# Nanobody mutants against a gamma-glutamylcyclotransferase

Target, *Allomuricauda* gamma-glutamylcyclotransferase (possibly a single domain): MPTVYVPMPKNCFPISLWPSGQNSKSSVNKFPNPLAYLFTYGTLQDLQVQQYVFGRILDGQPDFLLGFKKMENAVYGRYSLVIQTGKIEDKVEGKVYEVSEIDLKKADIYETSAYSRKIFPLESGLKAWVYVENSK

Starting nanobody, numbered sequentially along the chain: QVKLQESGGGLVQPGGSLRLSCASSVPDFSNYFFGWYRQAPGKQRELVAGIYNDGRILYADSVKGRFTISRDDAKNTVFLQMNSLTTEDTAVYYCNAFDESSSSSETYWGQGTQVTVSS

A model of the two together, with the target as the first chain:
């Protein structure tokens, strides 16, 4: 049974590596370069799509979107969407990427009117943008 | 400076109850997601309850029906009411928060409060 241990991002270390009062030392300093995270469960994981959308291949890490179920072929009979269930054990496998605001704008164009992005917690403890189907 | 401060942990017998509090100085408290994570010795940290800015709630199956997360925006505080505690609930409990409206990767963590369920 394959088990993939997802390396924790810098700010999601195991508690044994997390000093008391840490996270941002005594002061909550903004990150020196406040990058965003994008979690994707669909075609944005494809390397050819990444090259087209972002102009480069992104370095993604496996992660899980908590509290959602994935519905295959639910949009136009072809694209997946995720449905919020409120149950932490319902989780969607995908990948998380460090992205810039420019990258997010490019992803917005690619996802167009079918999806919009909202921020959700991931199993790793990161918060990330996730494209979810627009509610009509 | 943003701070999250947990309180309310302690030693309790099985079947007992505790109420954890997370006092928060985040700006615009009502925009935030808050989560309670726990970490038992030798285990990975896990989310057990979460509450979104619009009031939607997450629970782990292991705590659903026994734990209740709530928020009091007037007091800038998030609570975790823990009932029917068992030894499996022994852990350090951490408050976590992030701004749901911000593209920044910023997250905030408290220092944690120990909960020990033992006879």
């Amino acid at each position: 049974m394959p088990t993939v241990y997802v390396p924790m991002p810098k700010n999601c270390f195991p508690i044994s590596l997390w000093p008391s009062g840490q996270n941002s030392k005594s002061s909550v300093n903004k990150f020196p370069n406040p990058l965003a995270y994008l979690f994707t469960y669909g075609t944005l994981q494809d390397l050819q799509v990444q090259q087209y959308v972002f102009g480069r291949i992104l370095d993604g890490q496996p992660d899980f979107l908590l509290g959602f179920k994935k519905m295959e072929n639910a949009v136009y009979g072809r694209y997946s969407l995720v449905i919020q269930t409120g149950k932490i054990e319902d989780k969607v496998e995908g990948k998380v990427y460090e992205v810039s605001e420019i990258d997010l704008k490019k992803a917005d164009i690619y996802e167009t009117s079918a999806y919009s992005r909202k921020i959700f917690p991931l199993e790793s403890g990161l918060k990330a943008w996730v494209y979810v189907e627009n509610s009509k | 400076q943003v701070k999250l401060q947990e309180s309310g942990g302690g030693l309790v017998q099985p079947g007992g109850s505790l109420r954890l509090s997370c006092a928060s100085s985040v700006p615009d408290f009502s925009n935030y997601f808050f989560g309670w994570y726990r970490q038992a010795p030798g285990k990975q940290r896990e989310l057990v309850a979460g509450i979104y800015n619009d009031g939607r709630i997450l629970y782990a199956d292991s705590v659903k029906g026994r734990f209740t997360i709530s928020r009091d925006d007037a007091k800038n505080t998030v609570f975790l009411q823990m009932n029917s505690l068992t030894t499996e609930d022994t852990a350090v409990y951490y408050c976590n928060a992030f701004d749901e409206s911000s593209s920044s990767s910023e997250t905030y963590w408290g220092q944690g409060t120990q909960v020990t369920v033992s006879s």

All structures are modeled, and the effects on binding are computed estimates that no experiment has tested.

## Around target Q84, F120 and P121

Binding is assessed for F33->Y/Y52->D/I57->V/Y108->P, and this mutant is predicted to bind far less strongly than the starting design, which remains the baseline. In the baseline, binder F33 (CDR1) rests on target P121, and binder Y52 (CDR2) covers target F120 and P121. Binder I57 only grazes target G86, and binder Y108 has no stable partner. The mutant cannot be placed reliably. Putting a carboxylate against a nonpolar patch may be costly, but no mutation is tested alone.

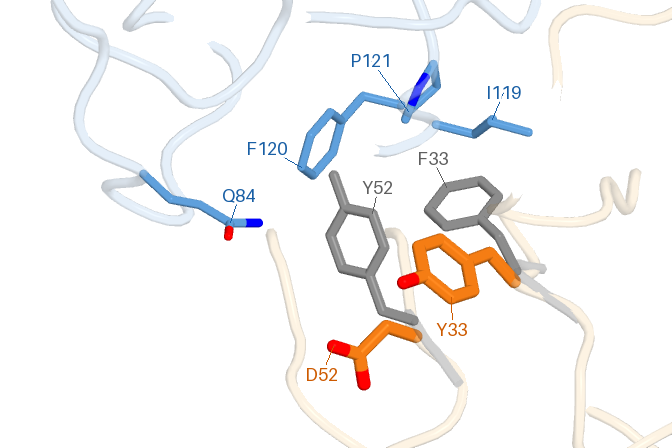
Y52->D and F33->Y overlaid on the baseline pose near target F120 and P121, with old side chains gray, new ones orange and target residues blue. Only one of the repeated predictions is pictured each time, with dashes for its possible hydrogen bonds; the text follows the consensus of the predictions, so the two can differ.

According to the model, Y59->V/F98->L likely enhances binding, and this mutant becomes the baseline. Binder position 59 (CDR2) keeps its main-chain hydrogen bonds with target G86 and I88, which need no aromatic ring. In CDR3, binder F98 lies against target I119, F120, P121 and K127, whereas leucine retains only P121 and K127 in a shifted pose. Smaller side chains may let the binder seat better, although neither mutation can be credited separately.

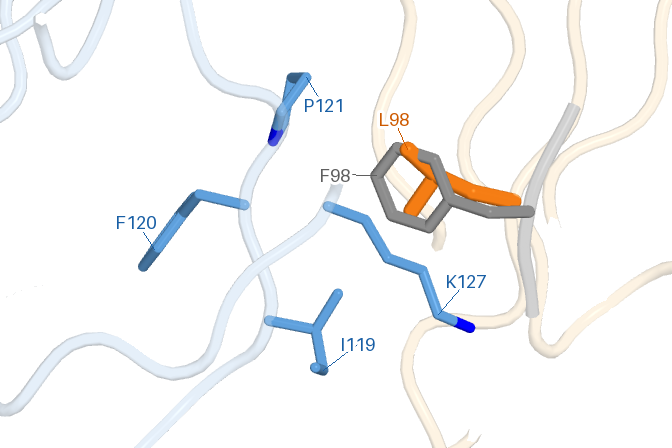
F98->L beside target I119, F120, P121 and K127.

Predicted affinity for the R56->Y mutant goes down, so arginine stays. Binder R56, in CDR2, hydrogen-bonds to target Q84. Tyrosine instead lies against target Q84 and G86 and hydrogen-bonds to their backbone. These new contacts seem not to replace what the long, flexible hydrogen-bond donor provides.

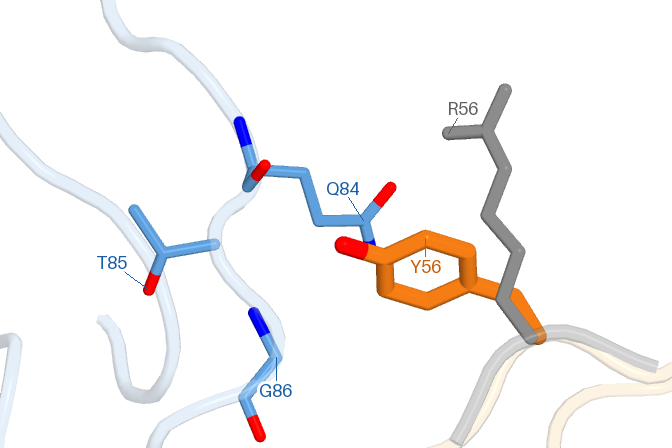
R56->Y with target Q84, T85 and G86.

Computationally, the binder carrying Y52->R/S103->K compares very unfavorably with the baseline and is dropped. Binder Y52 now sits on target F120, while binder S103 (CDR3) nestles against target W129 and hydrogen-bonds to it. No dependable pose emerges for the mutant. Both mutations put long, cationic side chains beside aromatic residues, and either could disturb a close fit.

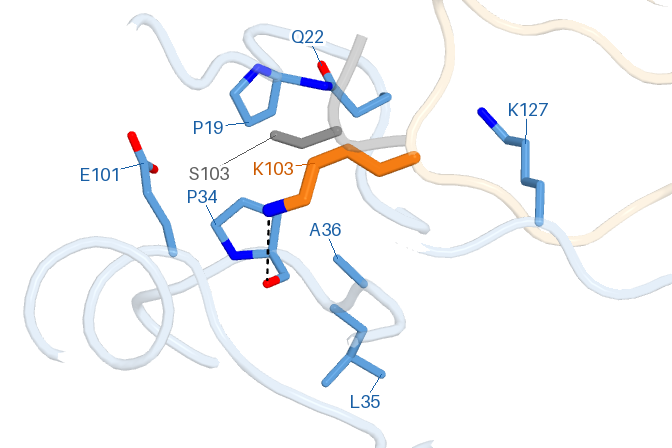
S103->K among target residues including L35, A36, E101 and K127.

Against the baseline, R56->T likely loses on binding and is not kept. The short threonine hardly reaches target Q84, and the hydrogen bond disappears. Together with the tyrosine result, this suggests that the site favors arginine's combination of reach and hydrogen bonding.

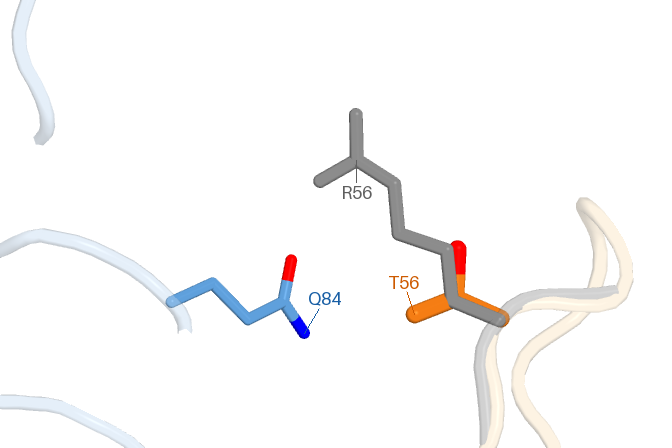
R56->T near target Q84, with the baseline binder overlaid on the mutant pose.

## CDR3 and the CDR2 edge

For I57->W/D99->E/E100->Y/S105->Y, predicted binding is much lower, and the baseline stands. Binder I57 and E100 only brush target G86 and I119, respectively. Binder D99 has a backbone hydrogen bond to target K127, and binder S105 touches target Y37. Every replacement is larger than the original, so crowding is plausible, but the model offers no trustworthy arrangement in which to check this.

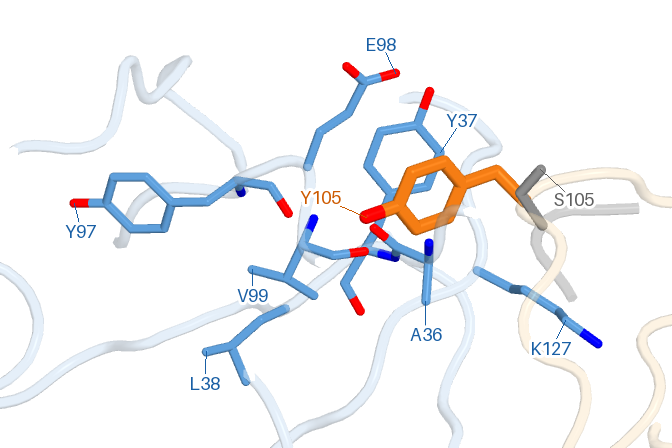
S105->Y overlaid on the baseline pose near target A36, Y37 and K127.

When S105->V is assessed, the mutant is predicted to bind more strongly than the baseline, which it replaces. At this CDR3 position, serine contacts only target Y37, while valine extends the packing to target L35 and A36. A compact, branched hydrocarbon probably suits this nonpolar stretch better than a hydroxyl does.

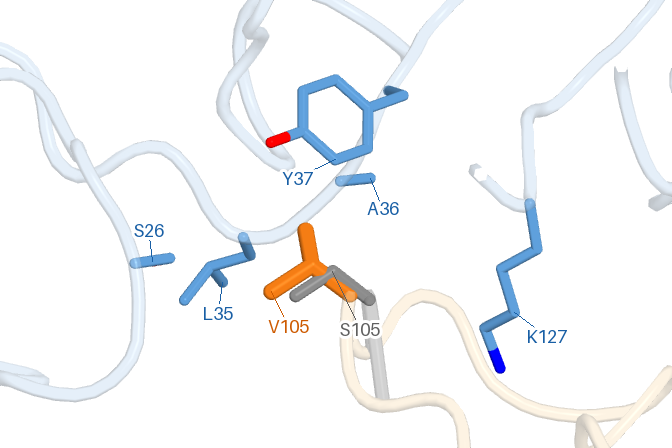
S105->V beside target L35, A36 and Y37.

The model indicates that L58->Y likely diminishes binding sharply, so leucine is retained. Binder L58, in CDR2, lies against target G86 and I88, next to the main-chain pairing made by binder V59. With tyrosine, the complex has no convincing pose. A rigid ring may be too bulky to fit while the backbones stay close.

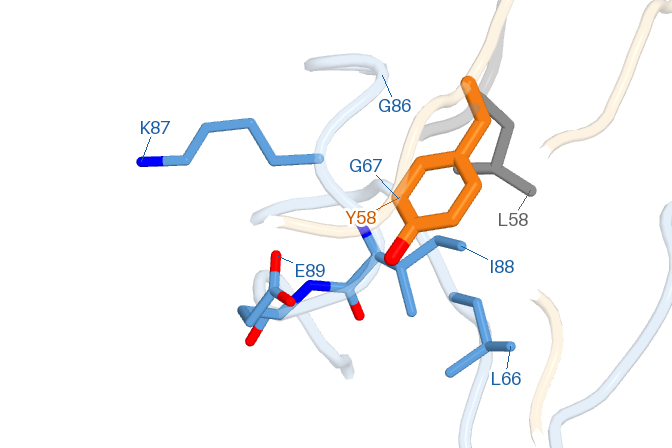
L58->Y overlaid on the baseline pose near target L66, G86 and I88.

Predicted affinity for L98->I/S103->F falls steeply, and both mutations are discarded. At binder position 98, isoleucine keeps leucine's contact with target K127 but loses target P121. At binder position 103, phenylalanine gives up serine's hydrogen bond and packing with target W129, lying instead against target P34, L35, A36, S100, E101 and L104. The broader contact apparently fails to compensate, though the cost cannot be divided between the mutations.

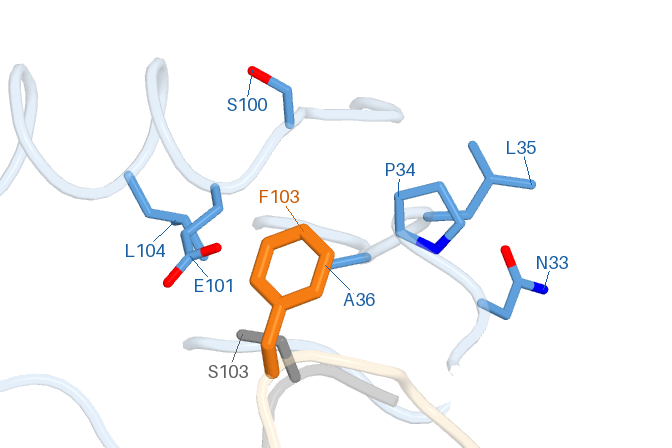
S103->F near target P34, L35, A36 and L104, with the baseline binder overlaid on the mutant pose.

In the calculations, the binder carrying S104->N/T107->I binds comparably to the baseline and is not adopted. Binder position 104 keeps its hydrogen bond to target K127, a backbone interaction that either residue can supply. The pose shifts, and binder I107 leans on target L126, whereas threonine touches target K127. Trading one neighbor for another may explain the lack of net change.

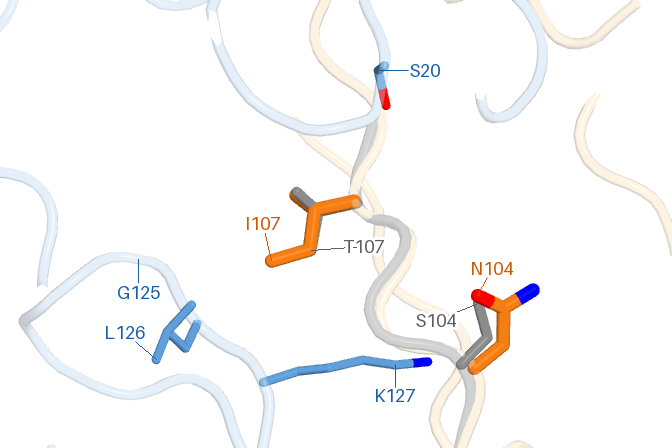
T107->I and S104->N near target L126 and K127, with the baseline binder overlaid on the mutant pose.

## The target's G86–I88 loop and K118–W129 region

Against the baseline, L58->S/V59->W/L98->V/S103->Y likely loses on binding by a wide margin and is set aside. The mutations shorten the binder side chains that cover target G86 and I88 (position 58) and target P121 and K127 (position 98). They also add rings at the main-chain pairing (binder position 59) and beside target W129 (binder position 103). Lost packing and added bulk could both matter, but the pose is too uncertain to tell.

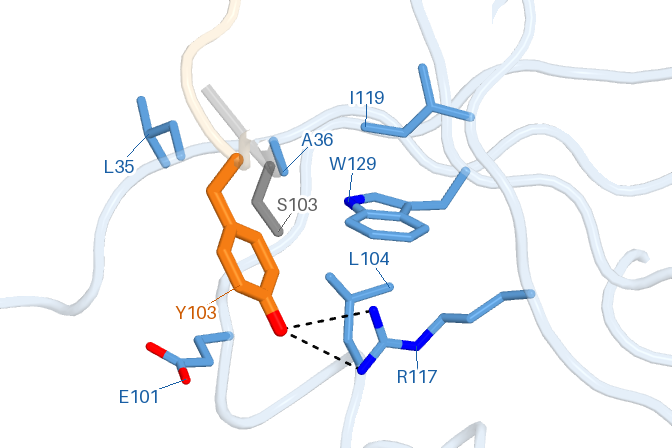
S103->Y with target L35, A36, I119 and W129.

For R56->S/L98->E/D99->N/S103->R, computed binding is far lower, leaving the baseline unchanged. The mutant has no reliable pose. Serine at binder position 56 is probably too short for target Q84, and glutamate at 98 brings charge to the surface of target P121. Arginine at binder position 103 replaces the small partner of target W129. Asparagine at binder position 99 could in principle keep the backbone bond to target K127, but no individual effect is resolved.

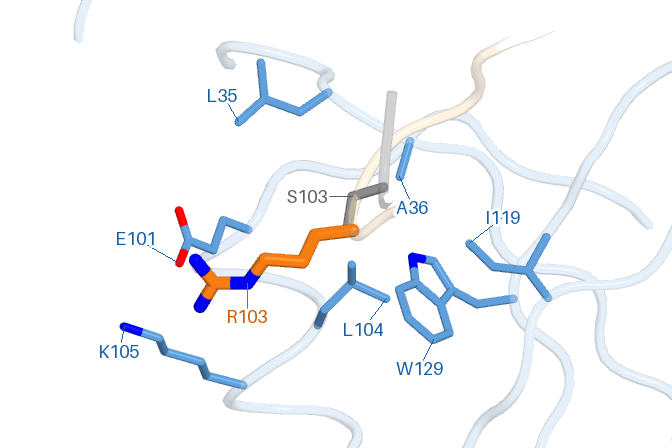
S103->R overlaid on the baseline pose near target E101, I119 and W129.

Assessed for binding, V59->D is predicted to bind about as strongly as the baseline, and valine stays. Although the pose shifts, binder D59 makes the same main-chain hydrogen bonds with target G86 and I88. Their persistence with tyrosine, valine and aspartate suggests that this position contributes mainly through its backbone.

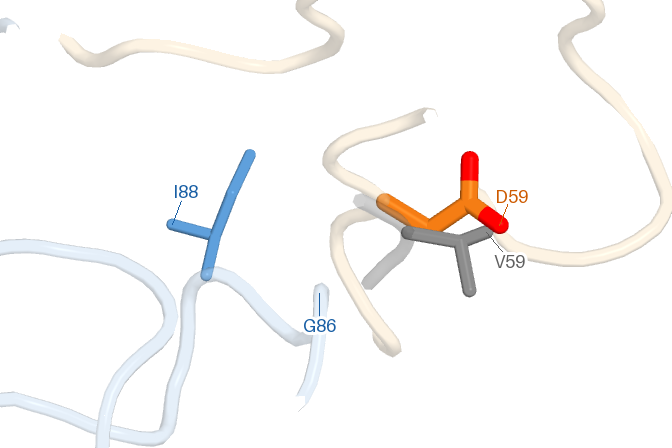
V59->D beside target G86 and I88.

According to the model, L58->M/S101->L/E106->P/T107->I likely enhances binding, and the whole set is carried forward. Binder M58 covers target G86 and I88 as leucine does, and binder I107 keeps threonine's contact with target K127. Binder position 101 goes from no stable contact to grazing target W129, while position 106 loses its faint contact with target K127.

The pose also shifts. Binder Y52 and R56 gain packing on target Q84, and binder N53 gains a hydrogen bond to target K118. Meanwhile, binder A60 leaves target I88, and binder D99 and S104 lose their backbone bonds to target K127. The benefit may come from this reseating, but the comparison does not single out a mutation.

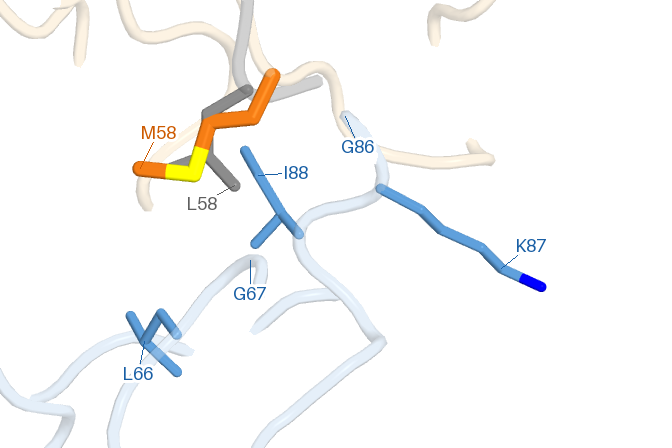
L58->M near target L66, G86 and I88, with the baseline binder overlaid on the mutant pose.

Predicted affinity for the M58->L reversion goes down, so methionine is kept. Both residues lie against target G86 and I88, so the local contacts do not explain the difference, although binder S103 loses a backbone hydrogen bond to target K127. The reversion isolates a contribution from methionine in this background, perhaps because its unbranched, flexible chain lets the whole binder settle better.

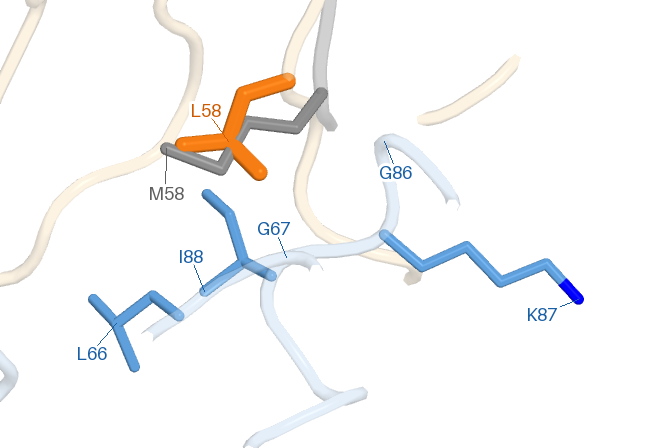
M58->L near target L66, G86 and I88.

## The whole interface

The best design carries L58->M/Y59->V/F98->L/S101->L/S105->V/E106->P/T107->I. It is predicted to bind far better than the starting nanobody, and its interface is modeled with confidence.

Final sequence: QVKLQESGGGLVQPGGSLRLSCASSVPDFSNYFFGWYRQAPGKQRELVAGIYNDGRIMVADSVKGRFTISRDDAKNTVFLQMNSLTTEDTAVYYCNALDELSSSVPIYWGQGTQVTVSS

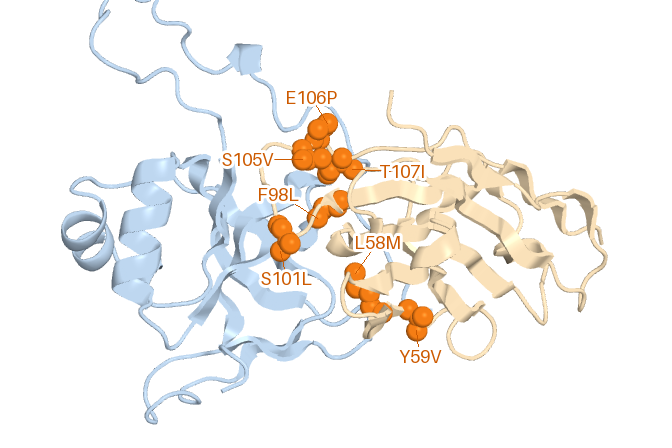
The final complex, with the target pale blue, the binder pale orange and side chains that differ from the start as orange spheres.

At the target's G86–I88 loop, the predictions favor main-chain pairing through binder position 59, where valine and aspartate serve about equally. Beside it, binder position 58 favors a flexible, nonpolar side chain, with methionine ahead of leucine and tyrosine strongly disfavored. Target Q84 favors a long hydrogen-bond donor at binder position 56, where arginine outperforms tyrosine and threonine.

The target's I119–P121 stretch is covered by binder F33, Y52 and L98, which suggests a preference for aromatic and aliphatic packing. Target K118 takes a hydrogen bond from binder N53 and a salt bridge from binder E100, whose backbone also pairs with target I119. Binder S103 hydrogen-bonds to target W129. Target K127 is held by the backbones of binder S103 and V105 and the side chains of binder L98 and I107. Valine is favored over serine at binder position 105.

The predictions argue against charge at binder positions 52 and 98 and against large side chains at 103, although these appear only alongside other mutations. They also give no reason to seek broader contact for its own sake, since mutants with tyrosine at binder position 56 or phenylalanine at 103 touch more of the target yet are expected to bind less well.